# Minibinder design against an N-acetyltransferase

The target is an N-acetyltransferase from the Terrabacteria group.

Target sequence: MPVPTNHPAAGGPGGAGEPARVGLRPWTPDDFGLLHRANTPGMTEHLGGPESEERLRDRQERYLAAADPVTGVMYSVVLLPGGTPVGTIGYWERLWEGRPVYETGWNVFPEYQHRGIAARAAALTVDRVRAQRRHRHLHAYPAADNPASNAICRKAGFSLLGECDVEYPPGHMMRCHNWRLDLHAP

Starting binder sequence: MTMKELAIKAFKKMSEKDKEELLEYIRKKKGAKKKLTESDVEKLLKDKEVLEIFFNYRNRMQFR

Here is the predicted structure of the unmutated complex.
């Protein structure tokens, strides 16, 4: 996934207590249901719509194979200490304008949105990618008209380079913002 | 290992269905009139745009 999934601007619960503790768990065979939960029209509106069952099974296999921190890991996002899954996040390699970079993307299920969960998951992911040193830059490509995901990039320390077009899925062009983080900067 | 070598290695690991889909996508993108086959891959990868498509297609199949 070259960009974060679309997270509708539906209001989440008004949480006034302490911020939720968030953890990242490497993807497991038991996480297949999370792909289904993210596979709704609302959560895929910027990604060309829901995937078929066959495509979800392919995605599960790819996520399970993404277990090398140097090239990419997919995670479930969980609330701690209970372990409740609330979304997905990960990083992977891509070529961008002829150069290898890391890319990250995420989703948070609607009932957990607007609680700072995605921003915390993104910060945790950045920490893990920063340790790898294989590529200098980490990118995120949220849709330009997705204010929540763009705000998360800014909070996670990415710099906005401008607008760009990203093709995803094949045949579907999406107007995105190009957010970049310099993994080698202090 | 070069980016071309990585792209070839990733392509060879793809299912036959995914190989056909990728080659048809490239055919359409480059405006070629004849069906592309696996034997065309090394020549195709001399084109930097095609190399980027090959490398990034793997990630399309891995992540949403």
């Amino acid at each position: 996934m070259p960009v974060p999934t679309n997270h509708p601007a539906a209001g989440g619960p008004g949480g006034a207590g302490e911020p939720a503790r968030v953890g990242l768990r490497p993807w497991t065979p038991d996480d297949f249901g999370l792909l289904h939960r993210a596979n709704t029209p609302g959560m895929t509106e910027h990604l060309g719509g829901p995937e078929s069952e066959e495509r979800l099974r392919d995605r599960q296999e790819r996520y399970l194979a993404a277990a090398d921190p140097v090239t990419g890991v997919m995670y479930s996002v969980v609330l701690l200490p209970g372990g409740t899954p609330v979304g997905t996040i990960g990083y992977w390699e891509r070529l961008w304008e002829g150069r290898p970079v890391y890319e990250t993307g995420w989703n948070v299920f609607p009932e957990y949105q607007h609680r700072g969960i995605a921003a915390r998951a993104a910060a945790l992911t950045v920490d893990r990618v920063r340790a790898q040193r294989r590529h200098r830059h980490l990118h995120a490509y949220p849709a330009a008209d997705n204010p929540a995901s763009n705000a998360i990039c800014r909070k996670a320390g990415f710099s906005l380079l401008g607008e760009c077009d990203v093709e995803y899925p094949p045949g579907h062009m999406m107007r995105c913002h190009n957010w970049r983080l310099d993994l080698h900067a202090p | 290992m070069t980016m071309k070598e990585l792209a070839i290695k990733a392509f060879k690991k793809m299912s036959e269905k995914d190989k056909e889909e990728l080659l048809e996508y490239i055919r359409k993108k480059k405006g070629a009139k004849k069906k592309l086959t696996e034997s065309d891959v090394e020549k195709l990868l001399k084109d930097k745009e095609v190399l980027e498509i090959f490398f990034n297609y793997r990630n399309r199949m891995q992540f949403r």

Every structure and every effect on binding described here is a computational prediction, not a measurement.

Trial 1. M61L is predicted to bind more tightly than the starting design and becomes the template, the design on which further replacements are made. In binder helix 4, M61 rests against target R62, whereas L61 hydrogen-bonds through its backbone to target R59 and R62. Binder R64 also reaches target L47. The shorter, branched leucine may help seat the helix end.

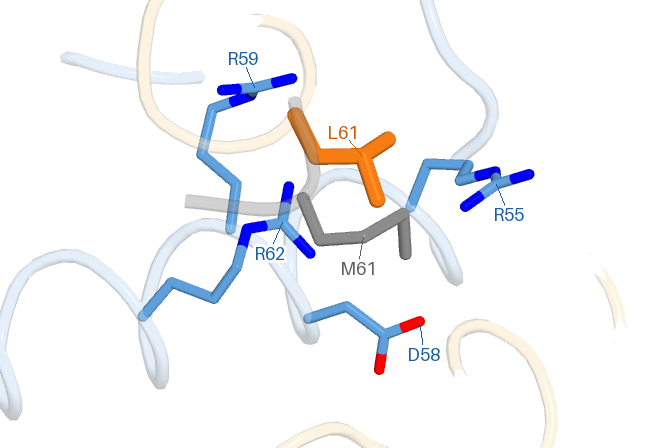
M61L beside target D58, R59 and R62, with the old side chain gray, the new one orange and target residues blue. Throughout, dashed lines are the polar contacts of just the one model drawn; a bond that most other predictions lack is treated as absent in the text.

Trial 2. Q62Y tightens predicted binding and is kept. The binder's glutamine touches target W92; the tyrosine instead lies against target R62, keeping a backbone hydrogen bond to target R59 and adding one to Y63. An aromatic ring suits arginine's flat, charged end, which may explain the gain.

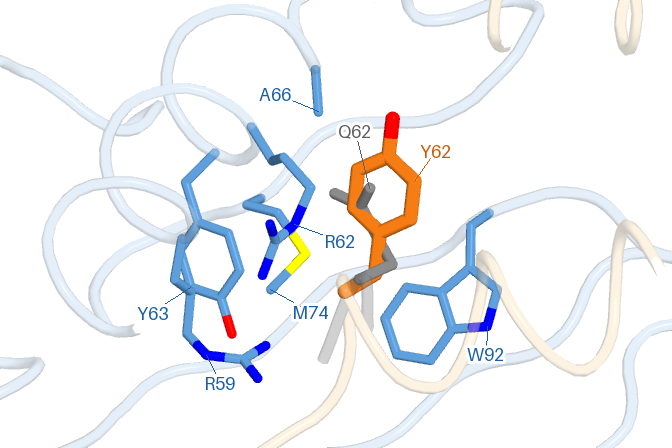
Q62Y with target R59, R62, Y63 and W92.

Trial 3. With L6Y/N56Y, the design is predicted to bind more tightly, and both replacements enter the template. In binder helix 1, Y6 keeps leucine's contact with target E93 and adds T71. Binder Y56 gives up asparagine's hydrogen bond to target R94, but lies against E167 and bonds to the backbone of Y168 as well as E167. Either tyrosine could be responsible.

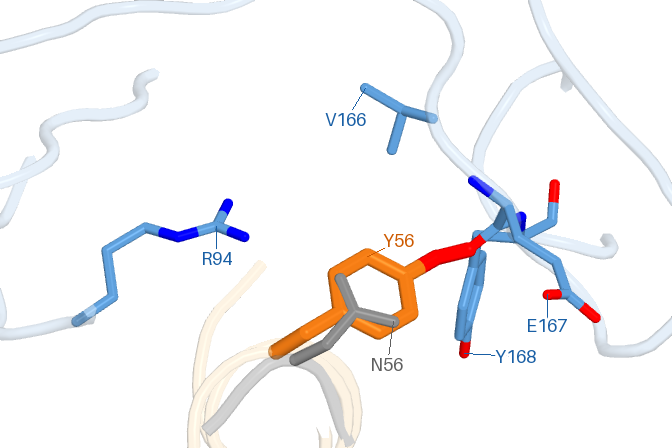
N56Y with target R94, E167 and Y168.

Trial 4. M3F/Y56M is predicted to bind much more weakly. Binder F3 touches the same target residues as methionine: E93, R94, L95 and P100. Binder M56 stays against target E167 but loses tyrosine's hydrogen bonds to the backbone there. The missing hydroxyl is a plausible cause, though not an isolated one.

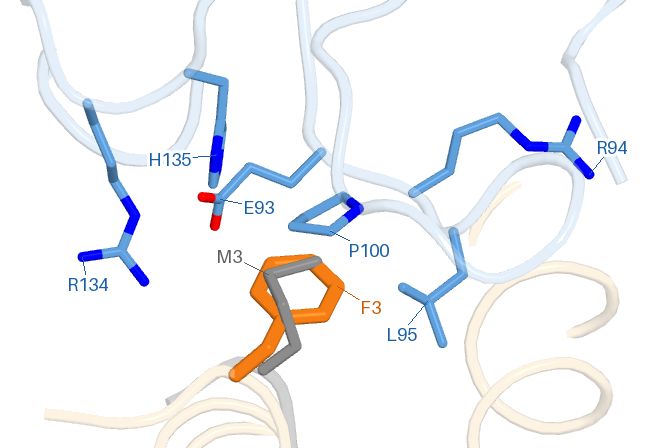
M3F with target E93, R94, L95 and P100.

Trial 5. Predicted binding is far weaker for K46G/F55M. Binder position 46 has no steady target contact either way, while M55 only grazes the target strand where F55 sits against R94. Losing the ring may loosen this patch, and glycine may destabilize binder helix 3.

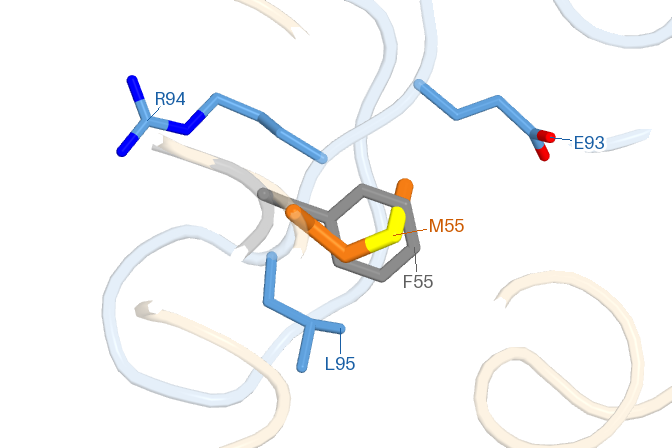
F55M with target E93, R94 and L95.

Trial 6. E52Q/Y57L is expected to bind much more weakly. In the template, binder E52 hydrogen-bonds to the backbone of target E97 and G98, and binder Y57 leans on target P170. The variant cannot be placed reliably, so which contacts fail is unknown.

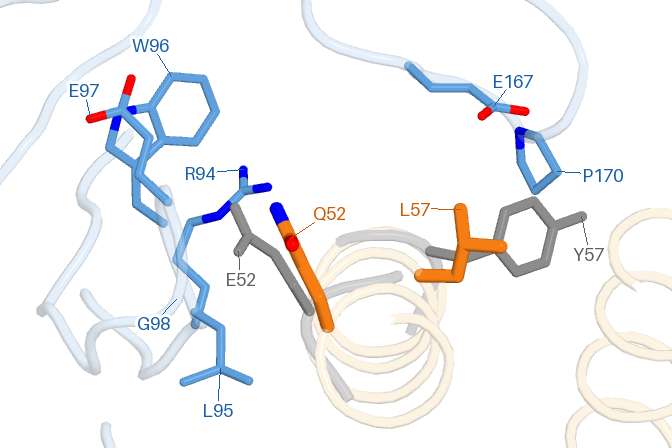
E52Q/Y57L with target L95, E97, G98 and P170.

Trial 7. M1D/R64E weakens predicted binding sharply, leaving no dependable model of the complex. The template's M1 bonds through its backbone to target R134. Its R64 forms a salt bridge with target E51 and bonds to the backbone of target L47 and G49. Glutamate could repel E51, although both binder ends change together.

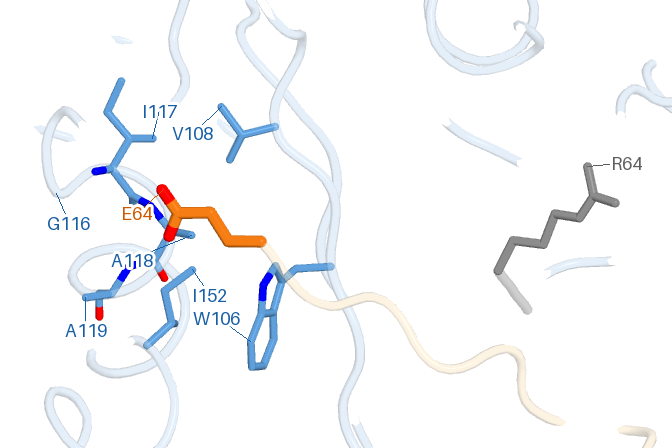
R64E, with the variant laid onto the earlier design's pose, and target W106, V108 and I117.

Trial 8. Y6K/L61W is predicted to bind far more weakly. Binder K6 trades tyrosine's packing against target T71 and E93 for a salt bridge to E93. The binder shifts, and its W61 leaves target R59 and R62, merely brushing L47. Tryptophan may be too bulky for a site that accommodates methionine or leucine, but K6 could contribute.

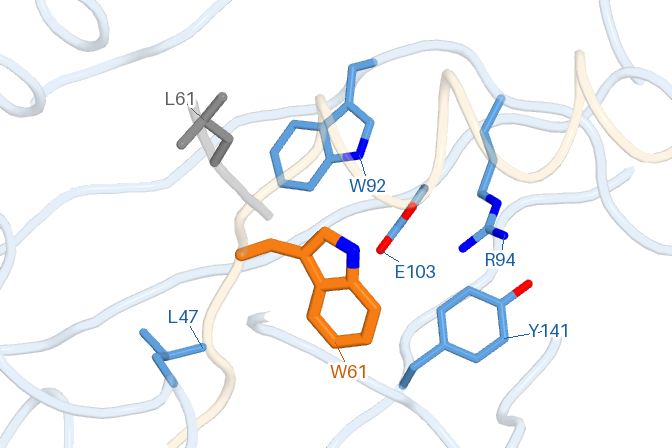
L61W, with the old binder laid onto the new pose, and target L47, W92 and R94.

Trial 9. Y25H is predicted to bind much more weakly. From binder helix 2, Y25 hydrogen-bonds to target E167 and touches P170. The shorter histidine may not span that gap, though its placement is too uncertain to tell.

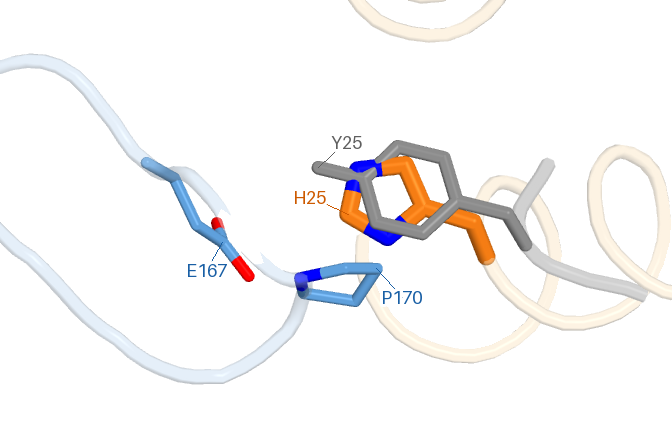
Y25H with target E167 and P170.

Trial 10. For E52Q/R58Y, the prediction is much weaker binding. Binder Q52 keeps target L95 and G98 but loses the W96 contact and the hydrogen bond to the E97 backbone. Binder position 58 makes no steady target contact in either form, so suspicion falls on Q52.

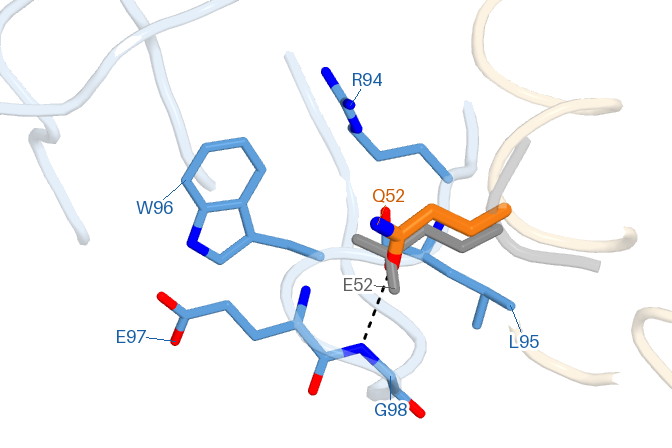
E52Q with target L95, W96, E97 and G98.

Trial 11. I26V is predicted to bind far more weakly, with no reliable bound arrangement. Binder I26 has no lasting contact with the target, so the contacts do not explain this. The lost methyl group might support the binder's own fold.

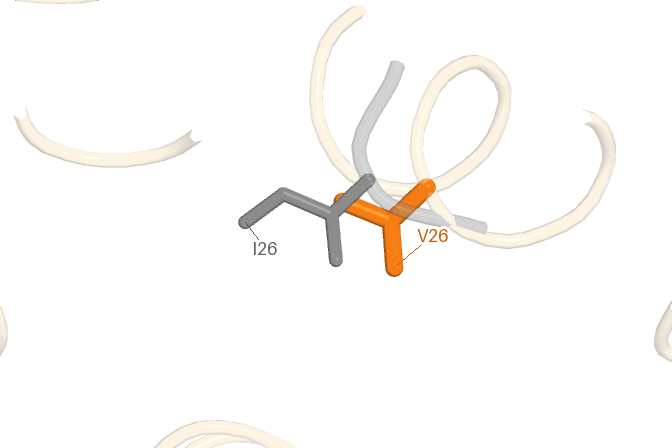
I26V, with no target residue close enough to be drawn.

Trial 12. E52Q alone is predicted to bind much more weakly. Binder Q52 still touches target L95 but loses W96 and the hydrogen bonds to the E97 and G98 backbone. Glutamate's two charged oxygens probably accept bonds from this loop's NH groups better than a neutral amide can. This replacement could suffice to explain trials 6 and 10.

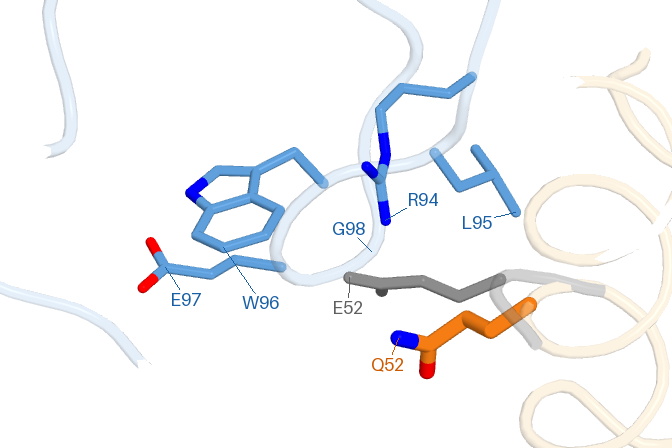
E52Q beside target residues R94 through G98.

Trial 13. F55M/R60A gives much weaker predicted binding. In the template, binder F55 meets target R94 and binder R60 meets target Y168; the variant has no trustworthy placement to compare. F55M also appears in trial 5, which suggests that the ring matters without proving it.

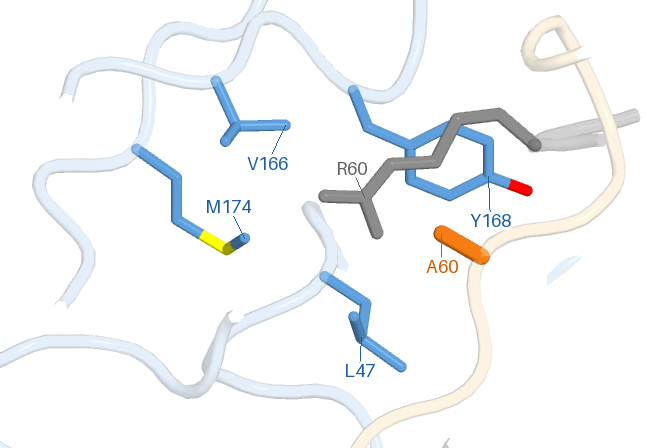
R60A with target L47, V166, Y168 and M174.

Trial 14. V50A/R60A is predicted to bind more tightly and becomes the template. Binder position 50 has no steady target contact before or after, and binder A60 still touches target Y168, so arginine's length seems unnecessary. No new contact explains the gain, though alanine at either site may steady helix 4. F55M now looks the likelier cause of the loss in trial 13.

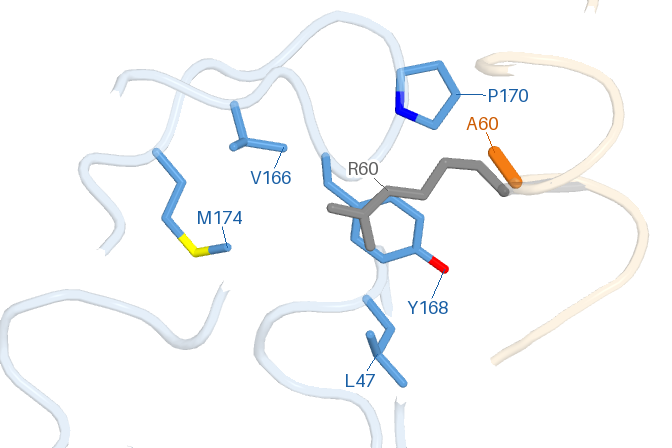
R60A with target V166, Y168 and P170.

Trial 15. Predicted binding tightens with K48P/R58Y, and both are carried forward. Binder P48, like the lysine, only skims target L95, and binder Y58 gains a faint contact with target A66. Elsewhere, binder Y6 gains target V70 and R134 and binder F55 gains target E93, while binder L61 and Y62 lose backbone hydrogen bonds. The benefit may be indirect and cannot be assigned to either replacement.

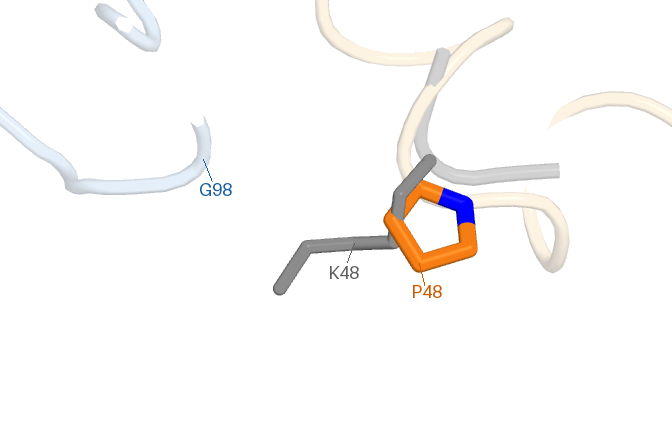
K48P with target G98.

Trial 16. Y62W is predicted to bind more weakly. Binder Y62 lies against target R62 and A66, whereas tryptophan spreads over R55, D58, R59 and R62. Meanwhile, binder Y6 loses target V70 and R134, and binder D18 loses its salt bridge to target R62. The larger ring seems to gain local contact at the expense of other patches.

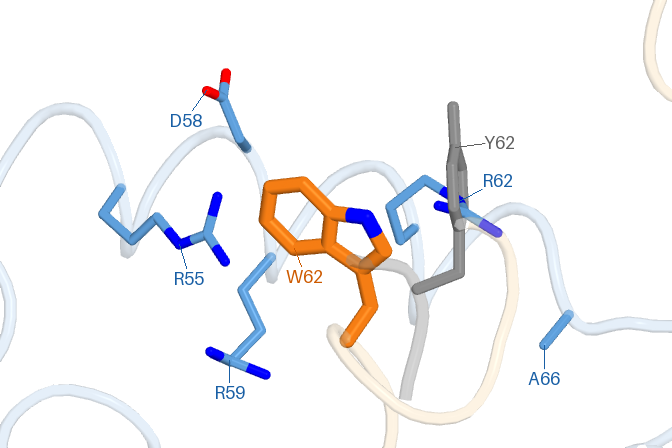
Y62W with target R55, D58, R59, R62 and A66.

Trial 17. E52Q/Y56D is expected to bind more weakly. This time binder Q52 keeps the hydrogen bonds to the target loop, though it again loses W96, so those bonds may not be glutamate's whole advantage. Binder D56 exchanges tyrosine's contacts with target E167 and P170 for a salt bridge to R94. The drop is smaller than in trial 12, but the template differs, so D56 need not be compensating.

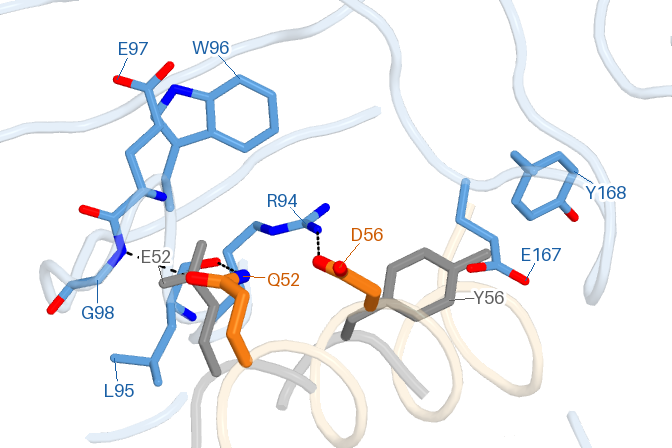
E52Q/Y56D with target R94, E97, G98 and E167.

Trial 18. Y6W/Y62E is predicted to bind much more weakly. Binder W6 keeps target T71 but loses V70 and R134. Binder E62 forms a salt bridge with target R62 and leaves A66, as does binder F63, and the whole binder shifts. The charge pair apparently cannot make up for the lost packing, and either replacement may drive the shift.

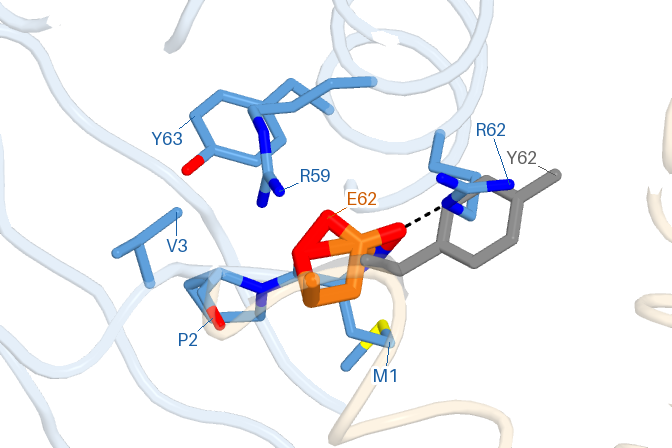
Y62E, with the old binder laid onto the new pose, and target R59, R62 and Y63.

The best design is the template from trial 15. It carries L6Y/K48P/V50A/N56Y/R58Y/R60A/M61L/Q62Y and is predicted to bind much more tightly than the starting design, with a confidently modelled interface.

Final binder sequence: MTMKEYAIKAFKKMSEKDKEELLEYIRKKKGAKKKLTESDVEKLLKDPEALEIFFYYYNALYFR

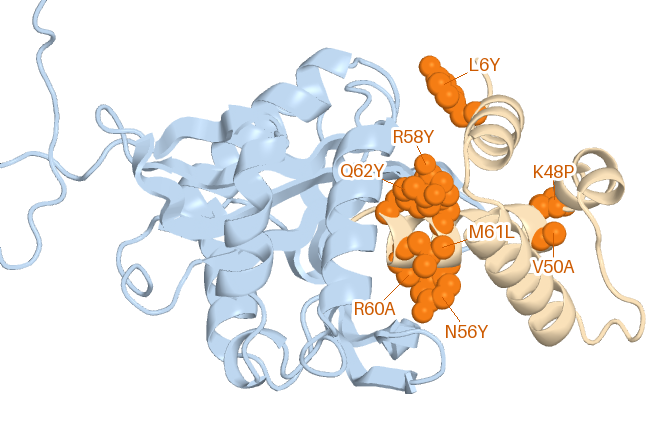
The final complex, with the target pale blue, the binder pale orange and side chains that differ from the start as orange spheres.

The predictions favor a binder whose interface is carried mainly by helix 4 and its tail. Along target E93 to G98, they favor glutamate at binder position 52 for the loop backbone, with nonpolar M3, L51 and probably an aromatic F55 against the strand. Around target E167 to P170, they favor binder tyrosines at 25, 56 and 57, with binder K29 pairing with E167 and alanine sufficing at 60. Against target R62, leucine suits binder position 61 and tyrosine suits 62. In the tail, binder F63, never varied, covers target A66, V73, M74 and W92, and binder R64 offers a positive charge to target E51.

Among single binder replacements, the predictions disfavor E52Q, Y25H, Y62W and I26V, the last despite I26 lacking steady target contact. Evidence against F55M, Y56M, L61W, Y62E, R64E and replacing Y6 comes only from paired replacements. A new salt bridge or a larger ring is not enough to tighten predicted binding when existing contacts are lost with it.